The target is a UPF0231 family protein from Neptunomonas concharum.

Target sequence: MGVEYEFTFDQYEQPLARFDMGSEAFSPWFTDECNTPLKAKQLLEVITQLEQKQRQAFTLIGTEYKLSINQQGAEVSALNLEDEFSDELPEGTNPYDAELQAGCGLEDFKEALTSWLAFLTNH

Starting binder: NKAIVLKIEDAADDARDLLADILENGGKEDASEVEAAYDKVFNIMFKLDEDDEEKLERQSIEIDAAIDEFNKAVKEFKEKRKQ

Here is the predicted structure of the unmutated complex.
Amino acid sequence: MGVEYEFTFDQYEQPLARFDMGSEAFSPWFTDECNTPLKAKQLLEVITQLEQKQRQAFTLIGTEYKLSINQQGAEVSALNLEDEFSDELPEGTNPYDAELQAGCGLEDFKEALTSWLAFLTNH
Amino acid sequence: NKAIVLKIEDAADDARDLLADILENGGKEDASEVEAAYDKVFNIMFKLDEDDEEKLERQSIEIDAAIDEFNKAVKEFKEKRKQ
């Protein structure tokens, strides 16, 4: 259940996160919302608290995405998707846009976030 | 408005350090109110946009209230622990 990603720069030399298929919603979340070293560092502290079982869960509401983290894993989902499409699902189907939600285990998320912090800090 | 950004970042950083200390050294006392108050501070900082002056002005007021709540929660937690 690992996530694969690459960190680089856009044409304006701004940090850009690219996550592979199945995890693509993390790309805009890292790039546009968790986009400073302080934000990443503070979230890593929350993850440490979850790992040590000092907390059960944590939710961040960003500008376009919600991040939900618990001791099992992390999930990012687009805020507007749930408002616009929640009533329309036939039984047994989901609107599946890889850019609208993504999830992974907590260890994988921590590794990605740690790498992102290092990239933001030392590139 | 760089001064407001620094104010909010400093507030979140100070609150993080205090929460971490409480969770490491708090014993068996329930820290859930301190956690919730910290989360409000963090969510304000997480939504910083250095280029949005109107939002920054609102956030400057919001962070003051969130820090007052956090400090109150910390004080109440420490008083419970002494009992």

All structures and outcomes here are computed rather than measured, with binding judged by scoring the interfaces of predicted complexes.

## Round 1: Glu35Thr

Glu35Thr, in the binder's second helix, gives a predicted gain and becomes the running best. The glutamate lies against target Arg55 without forming a salt bridge, and the shorter threonine only grazes it. No new contact appears, so the contacts leave the gain unexplained.

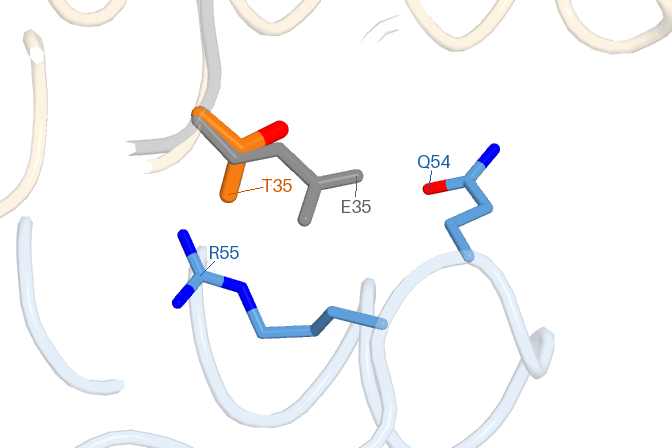
Glu35Thr, with the old side chain in gray, the new one in orange, and target Gln54 and Arg55 in blue. Here and below, any dashes link polar atoms that lie close in one sampled model; the text counts only contacts that most of the models share.

## Round 2: Asn43Phe

Asn43Phe, two turns along the same helix, is inferior by the score and is dropped. The asparagine hydrogen-bonds to the target backbone at Thr59 and Ile61. Phenylalanine rests against target Phe58 and Leu60 but has no polar group to offer that backbone, and the added packing apparently cannot compensate.

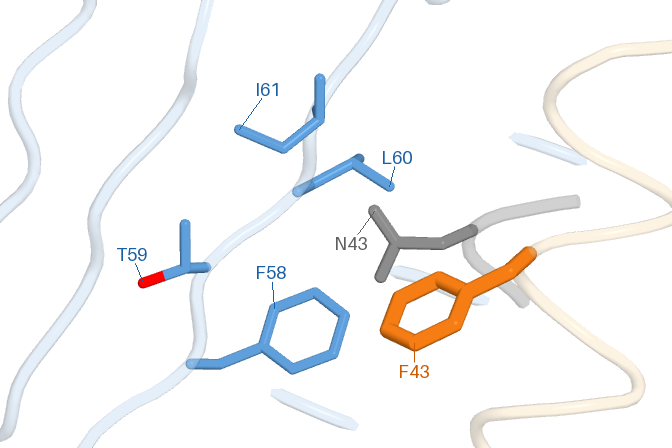
Asn43Phe beside target Phe58, Thr59, Leu60 and Ile61.

## Round 3: Phe42Leu

With Phe42Leu, predicted affinity is about unchanged, and the running best keeps phenylalanine. The ring touches target Gln42, Leu43, Val46 and Phe58, whereas leucine retains only Gln42 and Phe58. Binder Phe46 picks up target Leu43 while giving up other contacts. A smaller hydrophobic side chain seems tolerable here.

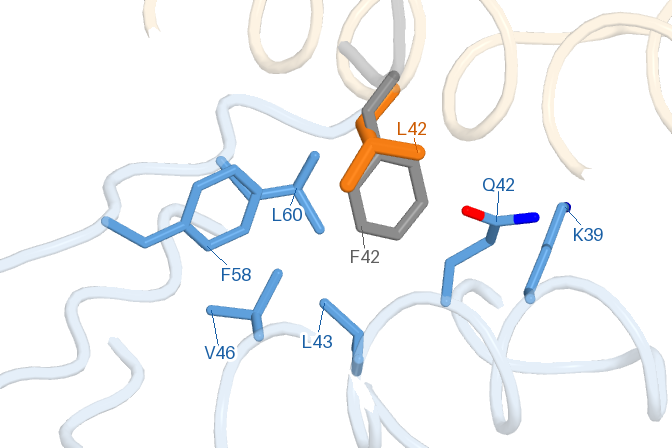
Phe42Leu among target Gln42, Leu43, Val46 and Phe58.

## Round 4: Glu9Ile and Phe46Ile

Together, Glu9Ile and Phe46Ile bring a large predicted loss, and neither is kept. Binder Glu9, in the first helix, leans on target Leu38, while Phe46, in the second, nestles among target Trp29, Glu33, Cys34, Lys39, Leu60 and Gly62. The edited binder cannot be placed reliably, so its contacts are unknown. Isoleucine may fill the ring's broad site poorly, but the two edits are not separated.

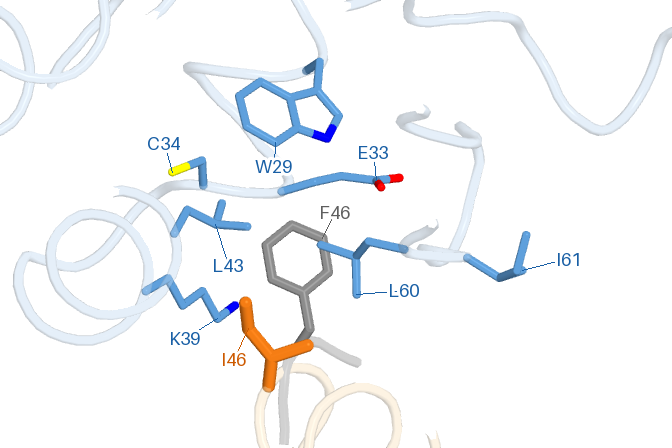
Phe46Ile with target Trp29, Glu33, Cys34, Lys39 and Leu60.

## Round 5: Phe42Arg

Phe42Arg makes the design far less likely to bind, by the model, and is discarded. Arginine still reaches target Val46 and Phe58 and hydrogen-bonds to Gln42, but it brings a positive charge close to target Arg55. Binder Asn43 also loses its hold on target Thr59 and Leu60. Since leucine is tolerated, the likely trouble is charge in a largely hydrophobic site, more than removal of the ring.

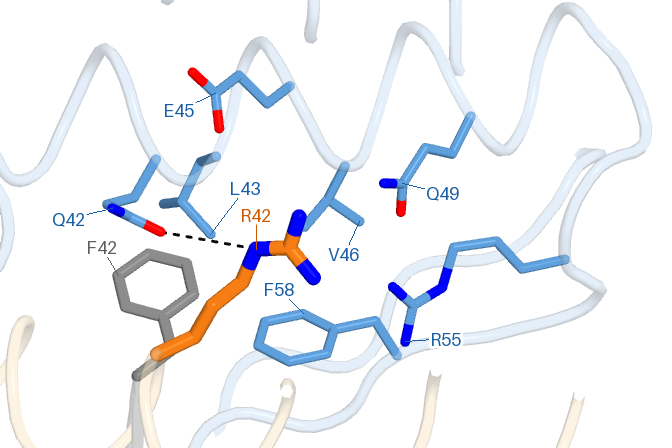
Phe42Arg with target Gln42, Val46, Arg55 and Phe58.

## Round 6: Asn43Tyr

The predicted effect of Asn43Tyr is negative, so asparagine stays. Tyrosine lies against target Phe58 and Leu60 and keeps a hydrogen bond to the Thr59 backbone, but the one to Ile61 goes. Both aromatic replacements lose that bond and cost binder Phe46 its contact with target Gly62, which suggests that a compact amide fits this strand better.

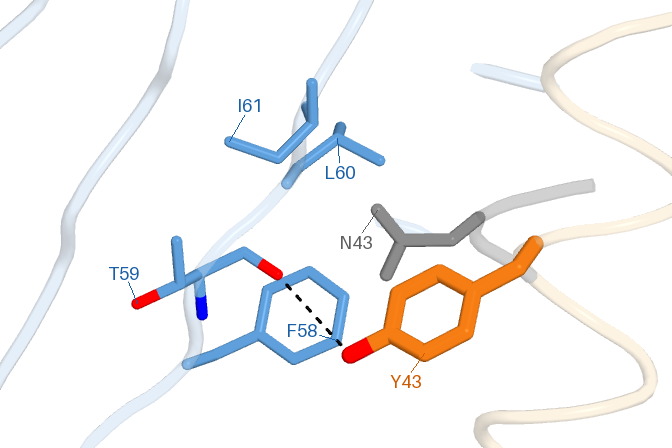
Asn43Tyr alongside target Phe58, Thr59, Leu60 and Ile61.

## Round 7: Asp39Gln

Predicted affinity decreases sharply with Asp39Gln, in the second helix, and the running best stands. The aspartate forms a salt bridge with target Arg55 and touches Phe58. No trustworthy placement emerges for the glutamine variant, but a neutral amide cannot reproduce that charge pairing, a plausible cause of the loss.

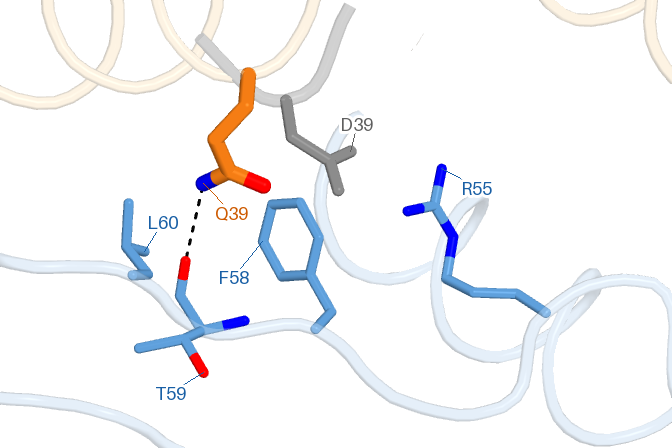
Asp39Gln near target Arg55 and Phe58.

## Round 8: Leu23Ile and Glu69Asp

The design with Leu23Ile and Glu69Asp is superior by the score, and both edits carry forward. In the first helix, isoleucine meets target Gln49 and Gln54 as leucine does, although a hydrogen bond from the binder backbone to Gln54 disappears. Binder position 69, in the third helix, has no lasting target contact with either side chain. Nothing here clearly accounts for the gain or assigns it to one edit.

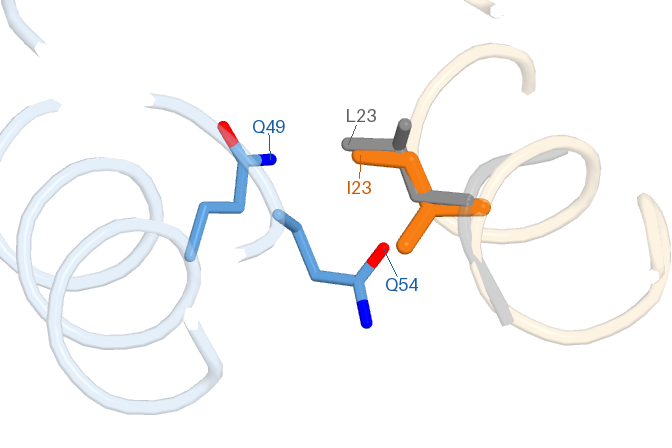
Leu23Ile next to target Gln49 and Gln54.

## Round 9: Ala12Leu, Arg16Lys and Leu48Ile

Ala12Leu, Arg16Lys and Leu48Ile jointly increase predicted affinity, giving a new running best. In the first helix, Leu12 packs against target Gln42, replacing alanine's backbone hydrogen bond, while Lys16 keeps arginine's salt bridge to target Glu45 but leaves Gln42. In the loop after the second helix, the backbone of Ile48 hydrogen-bonds to target Lys39, which Leu48 only brushes.

Binder Glu9 also gains a salt bridge to target Lys41, and binder Asp13 and Glu50 gain hydrogen bonds to target Gln42 and Thr36, respectively. This polar network may outweigh the contacts lost from binder Ile23, Tyr38 and Asn43, though no single edit can take the credit.

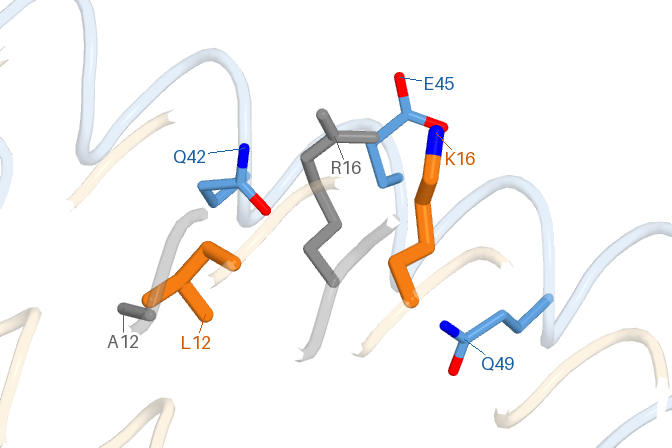
Arg16Lys and Ala12Leu with target Gln42, Glu45 and Gln49.

## Round 10: Lys16Arg and Glu50Ser

Combining Lys16Arg with Glu50Ser has a strongly negative predicted effect, and both are dropped. The restored arginine touches target Gln42 and Glu45, this time without the salt bridge. In the loop, serine seems too short to reach target Thr36 as glutamate does. The bridge from binder Glu9 to target Lys41 also goes. Some earlier contacts return, apparently too few to compensate, and either edit could be responsible.

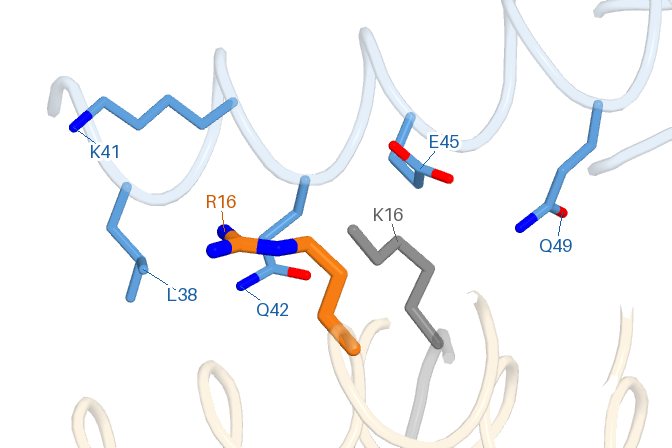
Lys16Arg with target Lys41, Gln42 and Glu45.

## Round 11: Ile23His and Phe46Leu

Ile23His with Phe46Leu is far inferior by the score and is set aside. Histidine contacts target Lys53 and Gln54 and hydrogen-bonds to the Gln52 backbone. Leucine holds on to target Lys39 and Leu60 but loses Trp29, Glu33 and Cys34. As in round 4, the site seems to need the reach of the aromatic ring, although a second edit again clouds the inference.

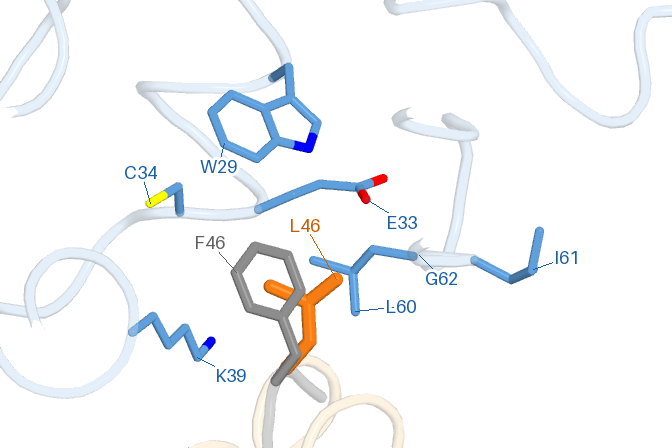
Phe46Leu amid target Trp29, Glu33, Cys34, Lys39 and Leu60.

## Round 12: Glu24Ala, Asp39Ala and Glu50Asp

Glu24Ala, Asp39Ala and Glu50Asp produce a large predicted loss, and none is retained. Binder position 24 has no persistent target contact before or after. Ala39 gives up the salt bridge to target Arg55 and scarcely reaches Phe58, while Asp50, one methylene shorter than glutamate, loses target Thr36. Both changes echo earlier losses, but their shares cannot be separated.

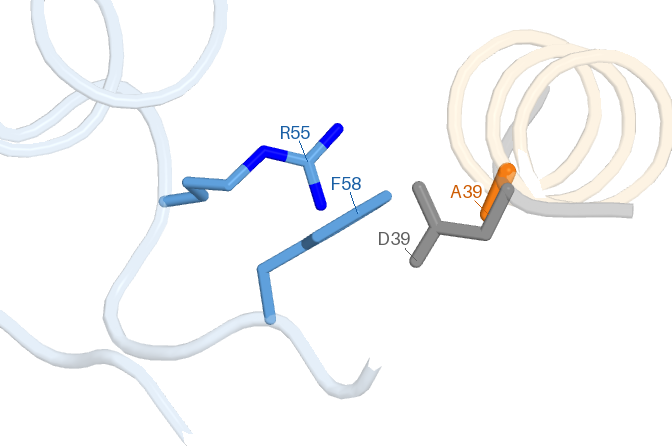
Asp39Ala beside target Arg55 and Phe58.

## Round 13: Glu9Thr

Glu9Thr leaves the design less likely to bind, by the model, so glutamate remains. Threonine still touches target Leu38 but cannot form the salt bridge to Lys41, and binder Glu50 comes away from target Thr36. This single edit suggests that glutamate's charge and length contribute beyond simple packing.

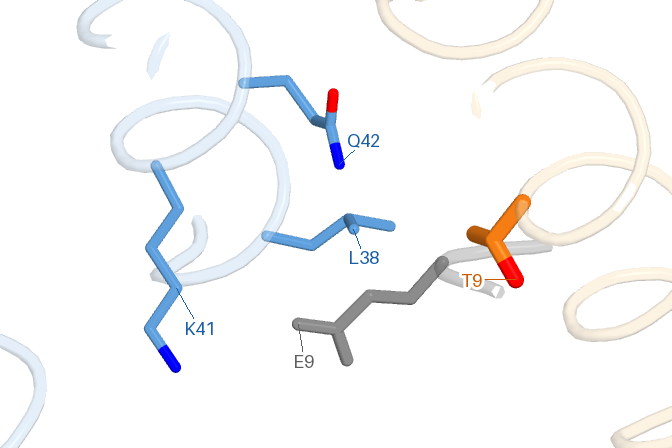
Glu9Thr with target Leu38, Lys41 and Gln42.

## Round 14: Asp13Asn and Thr35Trp

For Asp13Asn plus Thr35Trp, the predicted effect is negative, and the running best is unchanged. Tryptophan spreads over target Gln49, Gln54 and Arg55, but asparagine loses aspartate's hydrogen bond to target Gln42, which binder Lys16 takes up. The links to target Lys41 and Thr36 also break. The larger contact surface at binder position 35 does not appear to offset these polar losses.

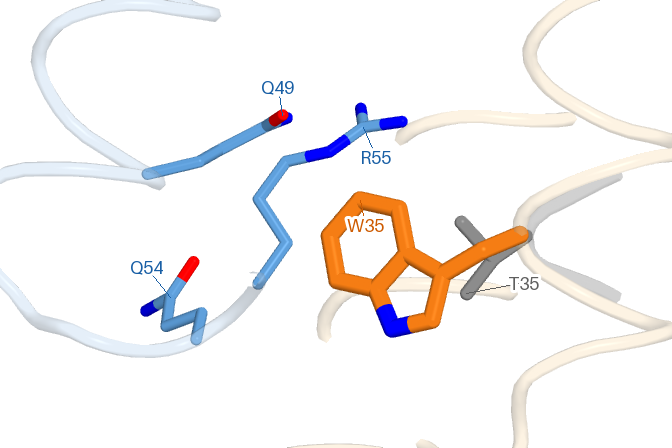
Thr35Trp by target Gln49, Gln54 and Arg55.

## Round 15: Glu9Tyr, Lys28Arg and Tyr38Phe

With Glu9Tyr, Lys28Arg and Tyr38Phe, predicted affinity decreases steeply, and all are discarded. Tyr9 lies against target Leu38 and Gln42 but forfeits the Lys41 salt bridge, and binder Met45 loses target Leu38 and Lys39. Binder position 28 makes no steady contact, and position 38 makes only glancing ones. Position 9 is the likeliest culprit, in line with round 13, but it is not isolated here.

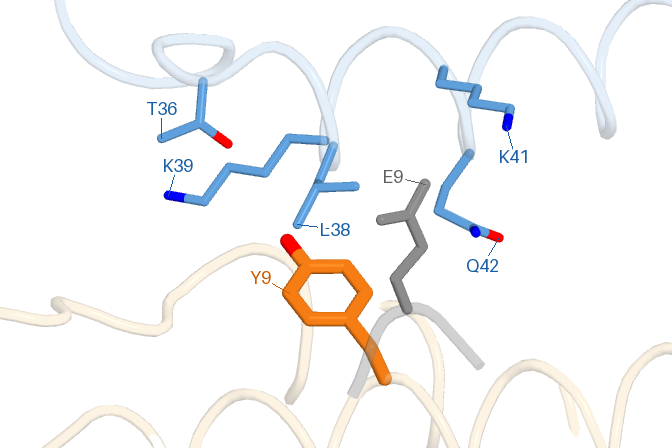
Glu9Tyr with target Leu38, Lys39, Lys41 and Gln42.

## Round 16: Leu19Ile

Leu19Ile, in the first helix, gives a large predicted loss and is not kept. Leucine only skims target Gln49 and Arg55, and isoleucine has no stable contact, so direct packing explains little. However, binder Lys16 loses its salt bridge to target Glu45, and binder Glu50 leaves target Thr36. Branching closer to the backbone may shift how the helix sits.

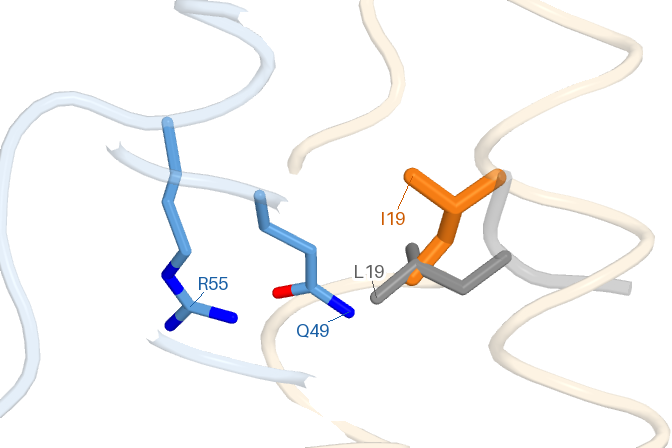
Leu19Ile near target Gln49 and Arg55.

## The final design

The best design overall comes from round 9 and carries Ala12Leu, Arg16Lys, Leu23Ile, Glu35Thr, Leu48Ile and Glu69Asp. It is far superior to the start by the score, and its interface is predicted with confidence.

Final binder: NKAIVLKIEDALDDAKDLLADIIENGGKEDASEVTAAYDKVFNIMFKIDEDDEEKLERQSIEIDAAIDDFNKAVKEFKEKRKQ

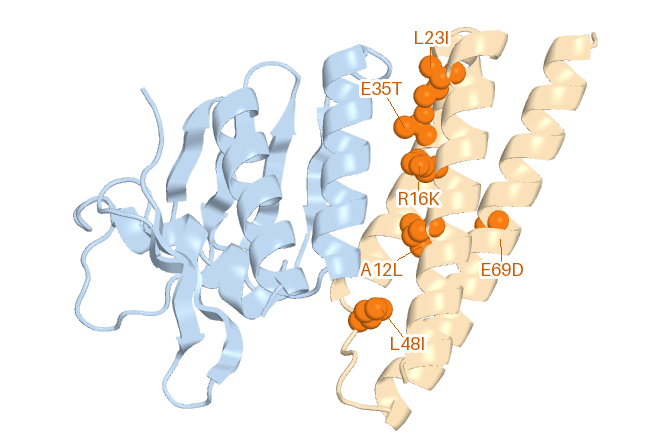
The final complex, with the target in pale blue, the binder in pale orange and side chains that differ from the start as orange spheres.

The predictions favor a hydrophobic center on the binder's second helix. Phe46 reaches target Trp29, Cys34 and Leu60, Met45 covers target Leu38 and Lys39, and position 42 accepts phenylalanine or leucine against target Phe58. Beside these, they favor Asp39 paired with target Arg55 and a compact Asn43 bonded to the target's Ile61 backbone.

Around that center, the favored binder has polar side chains of matching charge and reach: Glu9 for target Lys41, Lys16 for target Glu45 and Glu50 for target Thr36, with binder Asp13 and the nonpolar Leu12 sharing target Gln42.

In the binder, the predictions argue against a positive charge at 42, aromatic rings at 43, neutral residues at 9 or 39, and isoleucine for Leu19. Shorter side chains at 46 and 50 also look unfavorable, though that evidence comes only from combined edits.